# Nanobody contacts on a Clostridiaceae DUF3783 protein

This site poses a problem of mixed chemistry. A short hydrophobic strand, with backbone groups available for hydrogen bonding, runs into a loop of threonines and proline, next to a helix bearing both charged and aromatic side chains. A binder has to cover the nonpolar surface without stranding the polar groups around it.

The target is a DUF3783 domain-containing protein from Clostridiaceae, and the binder is a nanobody. All structures here are modelled, and every verdict on binding is a prediction drawn from them, not a measurement.

Target sequence: MNNNKVMLIYGFHIGEIAKLDKLIEAKEIPGYKKISSEMSKMKISSILEGYKFEIYNGNLPKEKLVVFNNFNDVEINVAIKCLKEISKGIIMAVVTPTSIDWTFEYLLEHLIEERQWYKDNNPTK

Starting nanobody: QVQLQESGGGLVQAGGSLRLSCAASGRTFIAFEMAWFRQTPGKEREFVAAIPARRGSTLYADSVKGRLTISRGNAKNTVSLQMNVLKPDDTAVYYCAAYQFFEDGDRRYWGQGTQVTVSS

The two are predicted to dock like this:
Amino acid sequence: MNNNKVMLIYGFHIGEIAKLDKLIEAKEIPGYKKISSEMSKMKISSILEGYKFEIYNGNLPKEKLVVFNNFNDVEINVAIKCLKEISKGIIMAVVTPTSIDWTFEYLLEHLIEERQWYKDNNPTK
Amino acid sequence: QVQLQESGGGLVQAGGSLRLSCAASGRTFIAFEMAWFRQTPGKEREFVAAIPARRGSTLYADSVKGRLTISRGNAKNTVSLQMNVLKPDDTAVYYCAAYQFFEDGDRRYWGQGTQVTVSS
Repeated sequence: MNNNKVMLIYGFHIGEIAKLDKLIEAKEIPGYKKISSEMSKMKISSILEGYKFEIYNGNLPKEKLVVFNNFNDVEINVAIKCLKEISKGIIMAVVTPTSIDWTFEYLLEHLIEERQWYKDNNPTK
Repeated sequence: QVQLQESGGGLVQAGGSLRLSCAASGRTFIAFEMAWFRQTPGKEREFVAAIPARRGSTLYADSVKGRLTISRGNAKNTVSLQMNVLKPDDTAVYYCAAYQFFEDGDRRYWGQGTQVTVSS
């Protein structure tokens, strides 16, 4: 089990990452690890542990994703505020007992489907 | 906001059974992954079981496989933990947890816990 306080980030541009770096320092929130489509078949647990970087065919959806690992509620709330200042449309989730053993591609596809399901079942827009 | 309330704890003899329940209030319960954790004094909370929101399989800690069963009743906004063949080592406070997705960010919620005591 990975107890490190870290957020996994995907799909952010260089300028957005520079803004995030400044906000992390200013607000003293835990840092991040960048993930990419080449890590698509790696389990979330393996990515969090930093073992064995594996390169796969990177055919993943173009989304912005942040997955928080071991953040407490205060850290999550501060981080969400910071991330919303950087970009819109960010999929945000926490690592769960179920998702920690999923591959990155499965997790991303799952979250996209959850977003769509939520829109279809709570049509406020 | 989600509020969780556990029930069904109590005292039971080794080899016995209990059924824990967790009632969830709030919007869009069906979108939540639900889980049970337990904690003994002086130790960290330990994972017991999880059931994903819509897709995926239930997950169990190795120490409880074959004895405990997690299930959900979406019409009743509940998650249950059926506990069979209980052992003294299962004595703990059992906590319900919910994991929620929103475009505003995902959140984790905890219940207040229910005590399970297994006597020899």

Residues are numbered sequentially along each chain, not by an antibody scheme. Each step mutates the running best, initially the starting nanobody, and is compared with it.

## The strand and its neighboring loop

Step 1 combines Tyr99→Arg and Asp106→Gly in CDR3. Tyr99 rests on target Val94, Thr96 and Pro97, while Asp106 lies against target Ala93 and Val94 and forms a backbone hydrogen bond with Met92. The variant is predicted to lose affinity and is dropped. It has no reliable modelled pose. Replacing an aromatic ring with a charge could hurt, as could loosening the backbone, but the two effects cannot be separated.

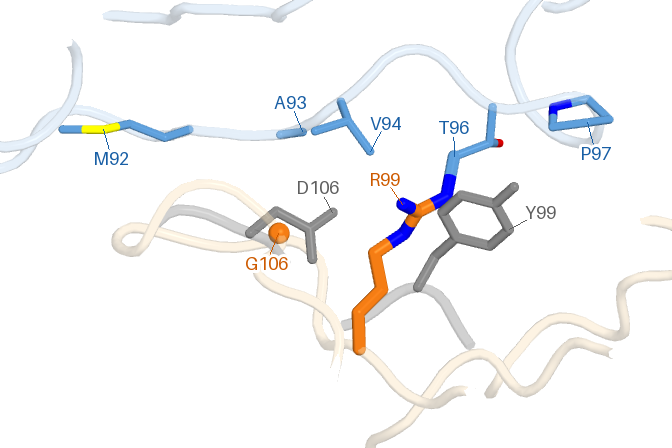
Tyr99→Arg and Asp106→Gly near target Met92 to Pro97, with old side chains gray, new ones orange and target residues blue. In every panel, a dashed line is a polar contact in that particular model; the text follows the consensus of the predictions, so the two can differ.

Step 2 makes Leu59→Trp in CDR2, where the leucine only grazes target Pro97 and Thr98. The prediction flags a loss of affinity, so leucine stays. The complex no longer settles into a dependable arrangement, perhaps because the indole needs more room than this loop leaves.

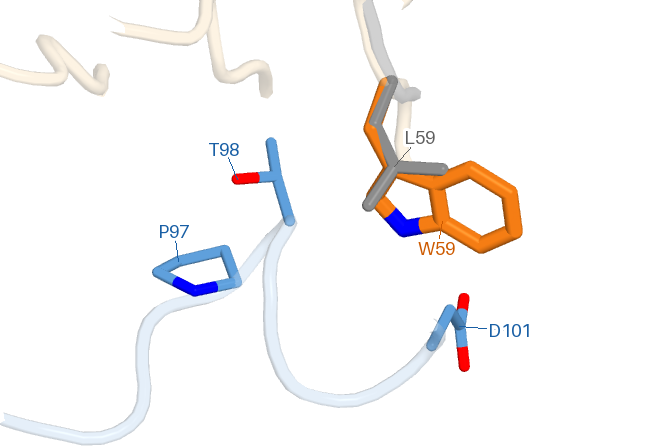
Leu59→Trp beside target Pro97, Thr98 and Asp101.

## The charged and aromatic helix face

Step 3 makes Arg54→Asp. This CDR2 arginine forms a salt bridge with target Glu114 and lies against Trp117. The variant is likely a poorer binder than the running best, according to the prediction, and is set aside. Its pose is uncertain, but aspartate would presumably give up both contacts and bring a negative charge toward target Glu113 and Glu114.

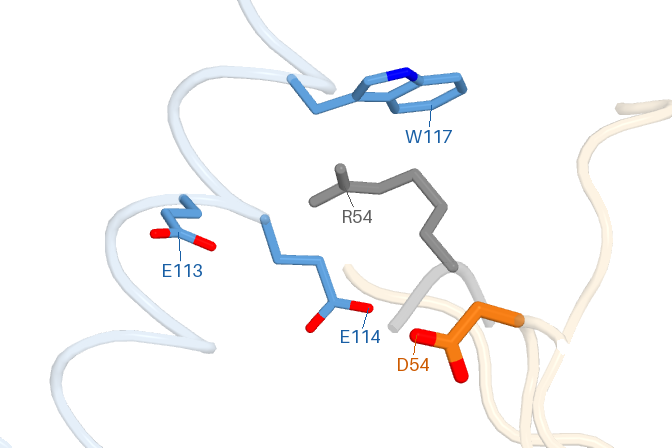
Arg54→Asp near target Glu113, Glu114 and Trp117.

Step 4 makes Phe101→Pro in CDR3, removing a ring that contacts target Ile91, Leu111, Glu114 and Arg115. The variant is predicted to bind about as strongly as the running best, which stays in place. Proline makes no lasting contact, but binder Phe102 picks up target Ile91, Leu111 and Glu114. The neighboring ring appears to compensate.

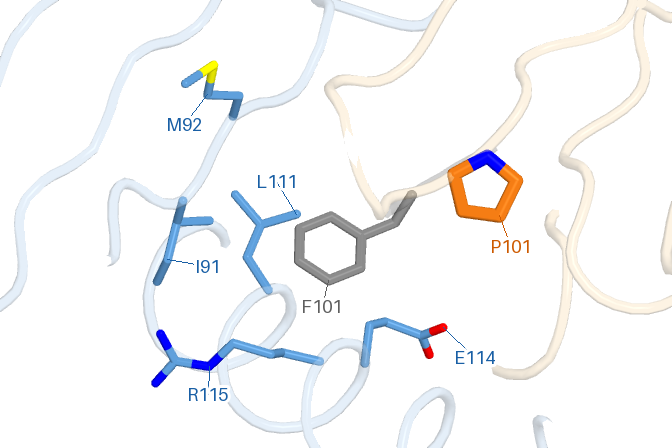
Phe101→Pro among target Ile91, Met92, Leu111, Glu114 and Arg115.

Step 5 pairs Phe32→His in CDR1 with Phe102→Leu in CDR3. Phe32 has no consistent target contact, and Phe102 leans on target Tyr118. Predicted binding surpasses that of the running best, and both mutations are carried forward. His32 just brushes target Thr96 and Glu114, and Leu102 only skims Tyr118. Elsewhere, binder Pro52 meets target Thr98 and binder Arg107 meets target Ile76. The gain may come from the loops seating differently, and neither mutation can be credited alone.

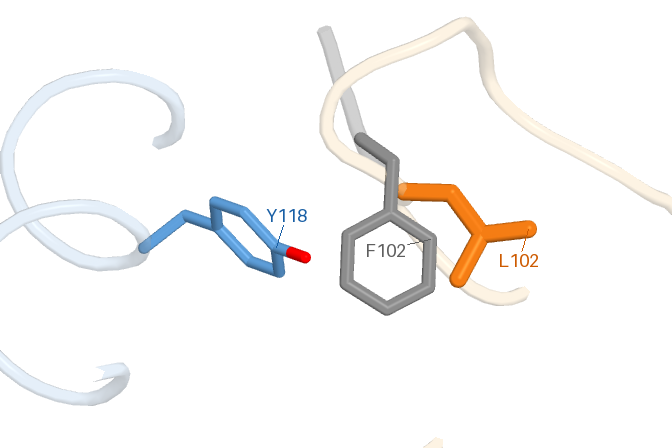
Phe102→Leu beside target Tyr118.

## Charged side chains and the strand edge

Step 6 combines Asp104→Leu and Arg108→His in CDR3. Asp104 forms a salt bridge with target Lys84, and Arg108 lightly touches target Asn70, Phe71 and Asp73. In silico, affinity declines sharply relative to the running best, and the pair is discarded. No trustworthy pose emerges. Both mutations remove a charge near an opposite one on the target, and either could be responsible.

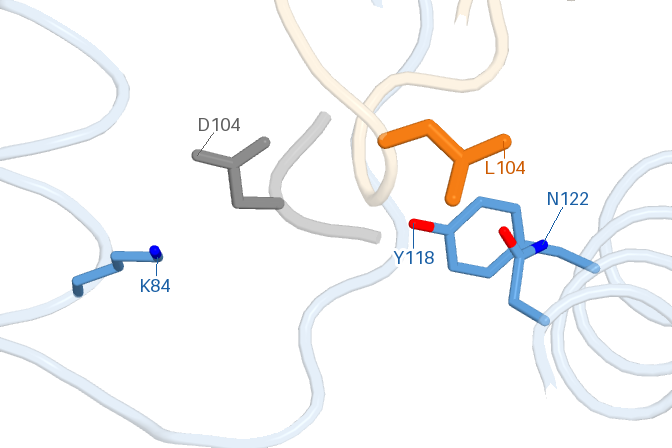
Asp104→Leu, with the variant laid onto the earlier design's pose, and target Lys84, Tyr118 and Asn122.

Step 7 combines Arg54→Trp and Asp106→Glu. Arg54 still pairs with target Glu114 and rests on Trp117, and Asp106 still lies along target Met92, Ala93 and Val94. The variant is predicted to lose a great deal of affinity and is not kept. Its placement is unresolved. Like aspartate, tryptophan cannot make the salt bridge to target Glu114, which suggests a shared cause, although the longer acid at 106 may also contribute.

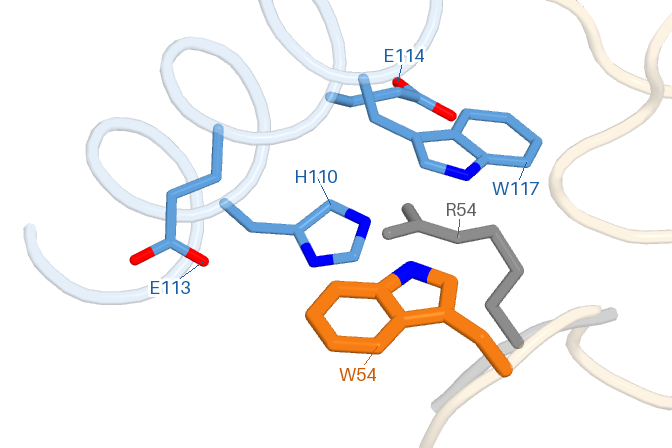
Arg54→Trp near target His110, Glu113, Glu114 and Trp117.

Step 8 makes Arg107→Gln in CDR3, where the arginine lies against target Ile76 and hydrogen-bonds to Asn77. The model flags an affinity loss, and arginine is retained. Glutamine scarcely reaches target Asn77, and binder Pro52 loses its contact with target Thr98. The shorter side chain probably cannot supply both the packing and the hydrogen bond.

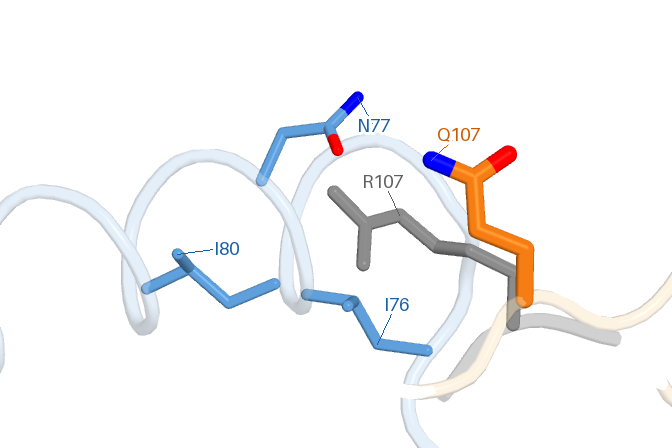
Arg107→Gln beside target Ile76, Asn77 and Ile80.

Step 9 makes Asp106→Ile, at the residue that bonds to the backbone of target Met92 and touches Ala93 and Val94. This is predicted to be a better binder than the running best and takes its place. Ile106 forms backbone hydrogen bonds with both Met92 and Val94 of the target and nestles against Ala93 and Leu111. Binder Asp104 also bonds to the target Met92 backbone, Arg107 reaches target Ile80, and Arg108 forms a salt bridge with target Asp73. Binder Pro52 and Glu103 lose their contacts with target Thr98 and Tyr118, respectively. Isoleucine favors an extended backbone and is easier to bury than a carboxylate, which likely helps CDR3 pair with this strand.

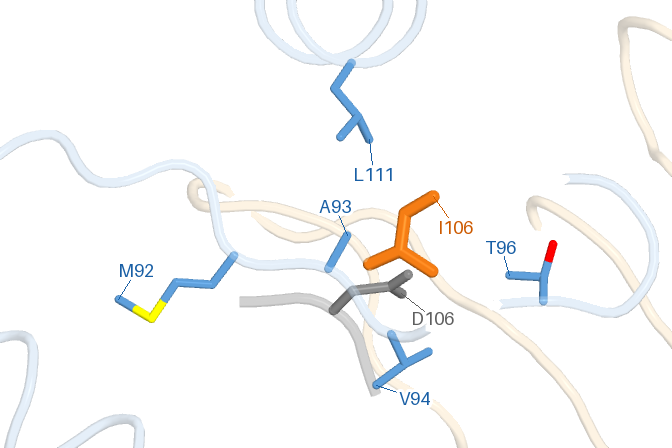
Asp106→Ile along target Met92, Ala93 and Val94, with Thr96 and Leu111 nearby.

## The CDR3 tip and the polar anchors

Step 10 makes Phe101→Leu. In the running best, the ring lies on target Glu114, Arg115 and Tyr118. The variant is predicted to bind far more strongly and becomes the running best. Leu101 contacts target Glu114, Trp117 and Tyr118. Binder Ile30 now reaches target Trp117, and binder Glu103 settles against target Tyr118 and Lys119. Leucine may let the loops close around the helix while still providing packing that proline, in its earlier setting, does not.

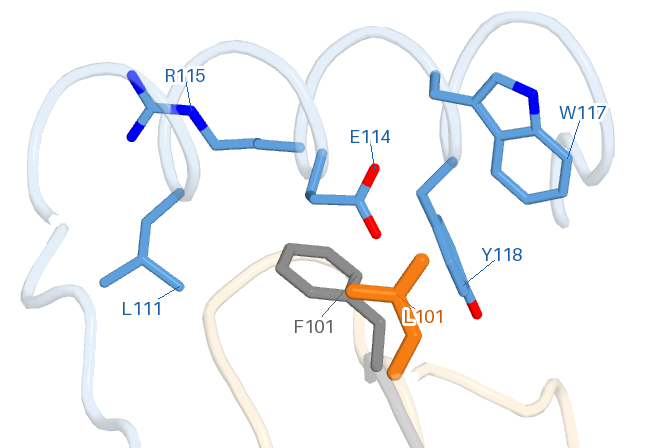
Phe101→Leu among target Leu111, Glu114, Arg115, Trp117 and Tyr118.

Step 11 makes Asp104→Leu on its own. The aspartate now engages target Met92 through a backbone hydrogen bond. Computed binding resembles that of the running best, so the mutation is not adopted. Leu104 keeps that bond and adds contacts with target Gly89, Ile91 and Arg115, while binder Arg55 loses its hydrogen bond to target Tyr106. The backbone seems to matter more than the side chain here. This casts suspicion on Arg108→His in step 6, though Asp104 has a salt bridge to lose in that earlier design.

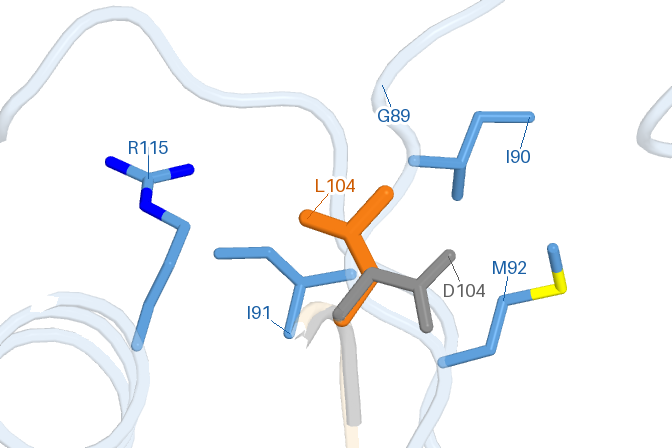
Asp104→Leu beside target Gly89 to Met92 and Arg115.

Step 12 combines Glu33→Asp in CDR1 with Arg55→Ala in CDR2. Glu33 hydrogen-bonds to target Thr96 and Thr98, including the Thr98 backbone. Arg55 bonds to target Tyr106 and forms a salt bridge with Glu113. Modelled affinity falls far below that of the running best, and both mutations are dropped. Asp33 keeps only a hydrogen bond to target Thr98, and Ala55 makes no stable contact. Both side chains look too short to reach their former partners fully, and their shares of the loss are unknown.

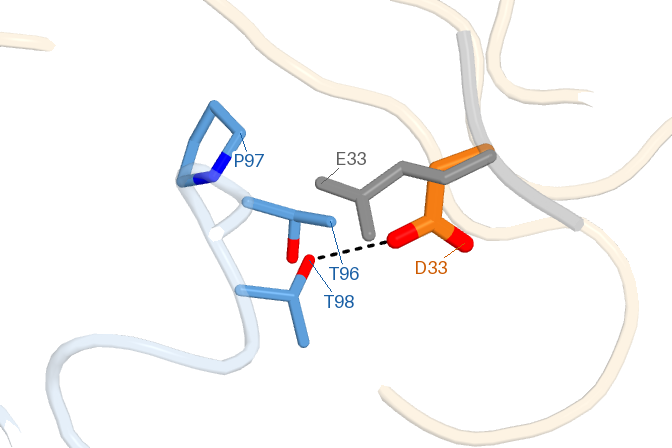
Glu33→Asp at target Thr96, Pro97 and Thr98.

## The CDR3 turn and the CDR1 rim

Step 13 makes Ile106→Phe. The isoleucine pairs with the backbone of target Met92 and Val94 and touches Ala93 and Leu111. The variant is predicted to lose much of its affinity, so isoleucine stays. The binder shifts, and Phe106 contacts target Phe68, Ile76, Ile80 and Met92 to Val94, without the backbone bonds. Binder Glu33 also loses its bond to the target Thr98 backbone. The broader hydrophobic contact apparently does not repay the lost strand pairing.

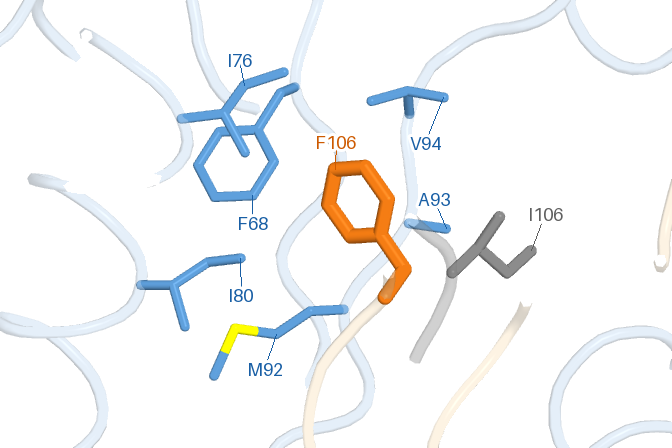
Ile106→Phe, with the old binder laid onto the new pose, near target Phe68, Ile76, Ile80 and Met92 to Val94.

Step 14 makes Glu103→Gly, removing a side chain that lies against target Tyr118 and Lys119. The prediction flags a large affinity loss, and the variant is set aside. Gly103 has no persistent contact and the pose moves. Binder Ala31 and Leu102 meet target Tyr118, but Leu101 leaves target Glu114 and Trp117. Glutamate may help hold the loop in place on the helix.

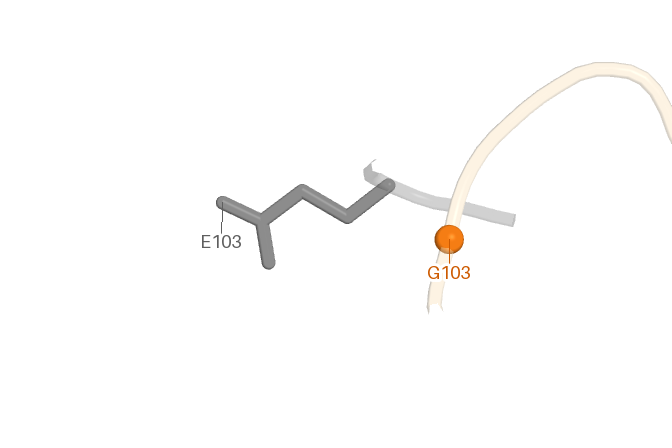
Glu103→Gly, with the old binder laid onto the new pose and no target residue close enough to draw.

Step 15 makes Ile30→Trp in CDR1, where the isoleucine touches target Trp117, Tyr118 and Asn122. The variant is expected to be on par with the running best and does not replace it. Trp30 keeps those contacts and adds target Asn121. Binder Asp104 regains its salt bridge with target Lys84, while binder Glu44 loses touch with target Asn3. This rim seems to have room for bulk without rewarding it.

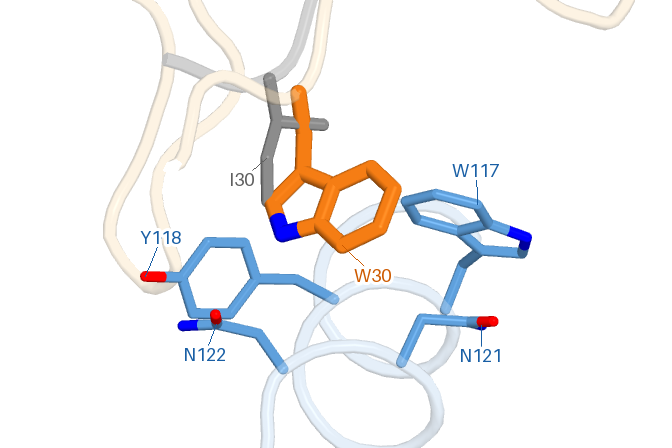
Ile30→Trp beside target Trp117, Tyr118, Asn121 and Asn122.

Step 16 makes Glu103→Ile, again at the residue resting on target Tyr118 and Lys119. The variant is predicted to bind far less strongly than the running best and is discarded. In a shifted pose, Ile103 contacts target Phe68, Ile76, Ile80 and Met92 to Val94 and bonds to the Met92 backbone. Binder Leu101 pairs with the backbone of target Val94, which binder Tyr99 no longer touches. CDR3 appears to slip out of register, and with the glycine result this suggests that glutamate helps set the loop's position.

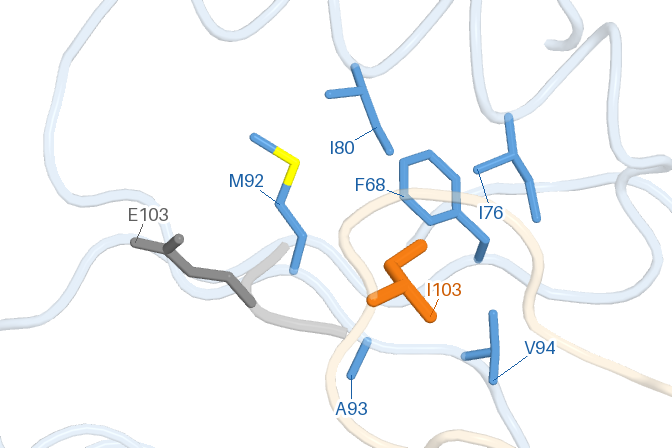
Glu103→Ile, with the old binder laid onto the new pose, near target Phe68, Ile76, Ile80 and Met92 to Val94.

Step 17 makes Gly105→Pro, where the glycine only brushes target Ile91 and Met92. Predicted binding trails far behind that of the running best, and glycine is kept. The binder moves, leaving Pro105 in faint contact with target Asn77. Binder Tyr99 loses target Val94, and binder Arg55 loses its bond to target Tyr106. Proline probably cannot adopt the backbone shape needed between two residues that pair with the strand.

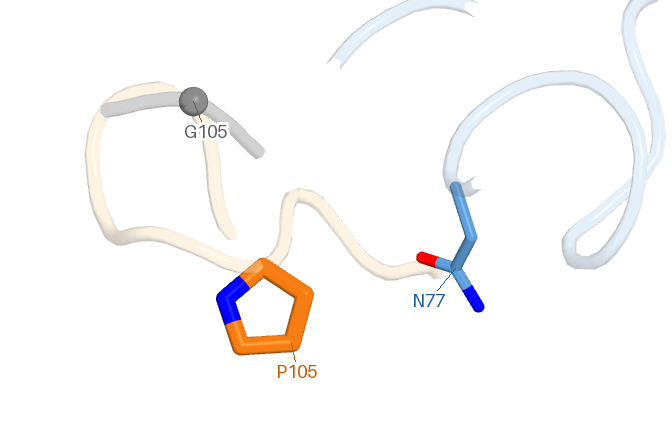
Gly105→Pro, with the old binder laid onto the new pose, near target Asn77.

## The whole interface

The overall best is the design from step 10, carrying Phe32→His, Phe101→Leu, Phe102→Leu and Asp106→Ile. It is predicted to bind far better than the starting nanobody, and its interface is modelled with confidence.

Final nanobody: QVQLQESGGGLVQAGGSLRLSCAASGRTFIAHEMAWFRQTPGKEREFVAAIPARRGSTLYADSVKGRLTISRGNAKNTVSLQMNVLKPDDTAVYYCAAYQLLEDGIRRYWGQGTQVTVSS

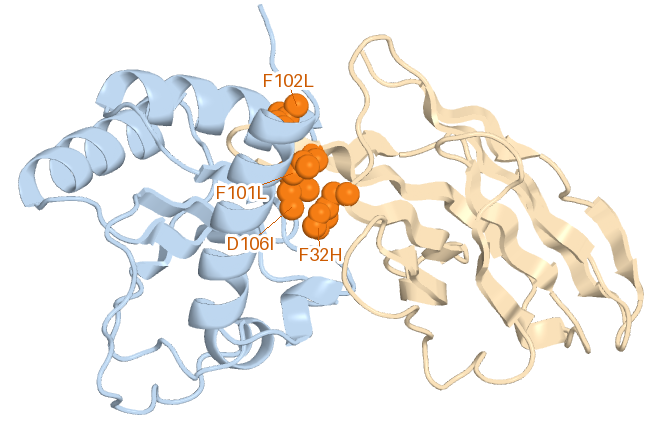
The final complex, with the target pale blue, the binder pale orange and side chains that differ from the start as orange spheres.

## What this target wants

The predictions favor a CDR3 that pairs backbone to backbone with target Met92 and Val94. Isoleucine suits binder position 106, glycine suits 105, and 104 accepts aspartate or leucine. On the helix, they favor leucine at binder 101 against target Trp117 and Tyr118, with glutamate at 103 beside Tyr118 and Lys119. Binder position 30 takes isoleucine or tryptophan about equally well.

Around this core, the favored design keeps long polar side chains: binder Arg54 for target Glu114, and binder Arg107 near target Ile80 and Met92. Binder Glu33, Arg55 and Arg108 serve the target's threonine loop, Glu113 and Asp73, respectively, though each is mutated only as part of a pair. Binder Phe37, Phe47, Ala50, Leu59 and Tyr99 provide nonpolar cover for target Pro97.

The predictions disfavor shortening these polar anchors, placing an acid at binder 54, and introducing tryptophan at 59, phenylalanine at 106, proline at 105, or glycine or isoleucine at 103. Extra hydrophobic contact is not favored when it pulls CDR3 out of register with the target strand.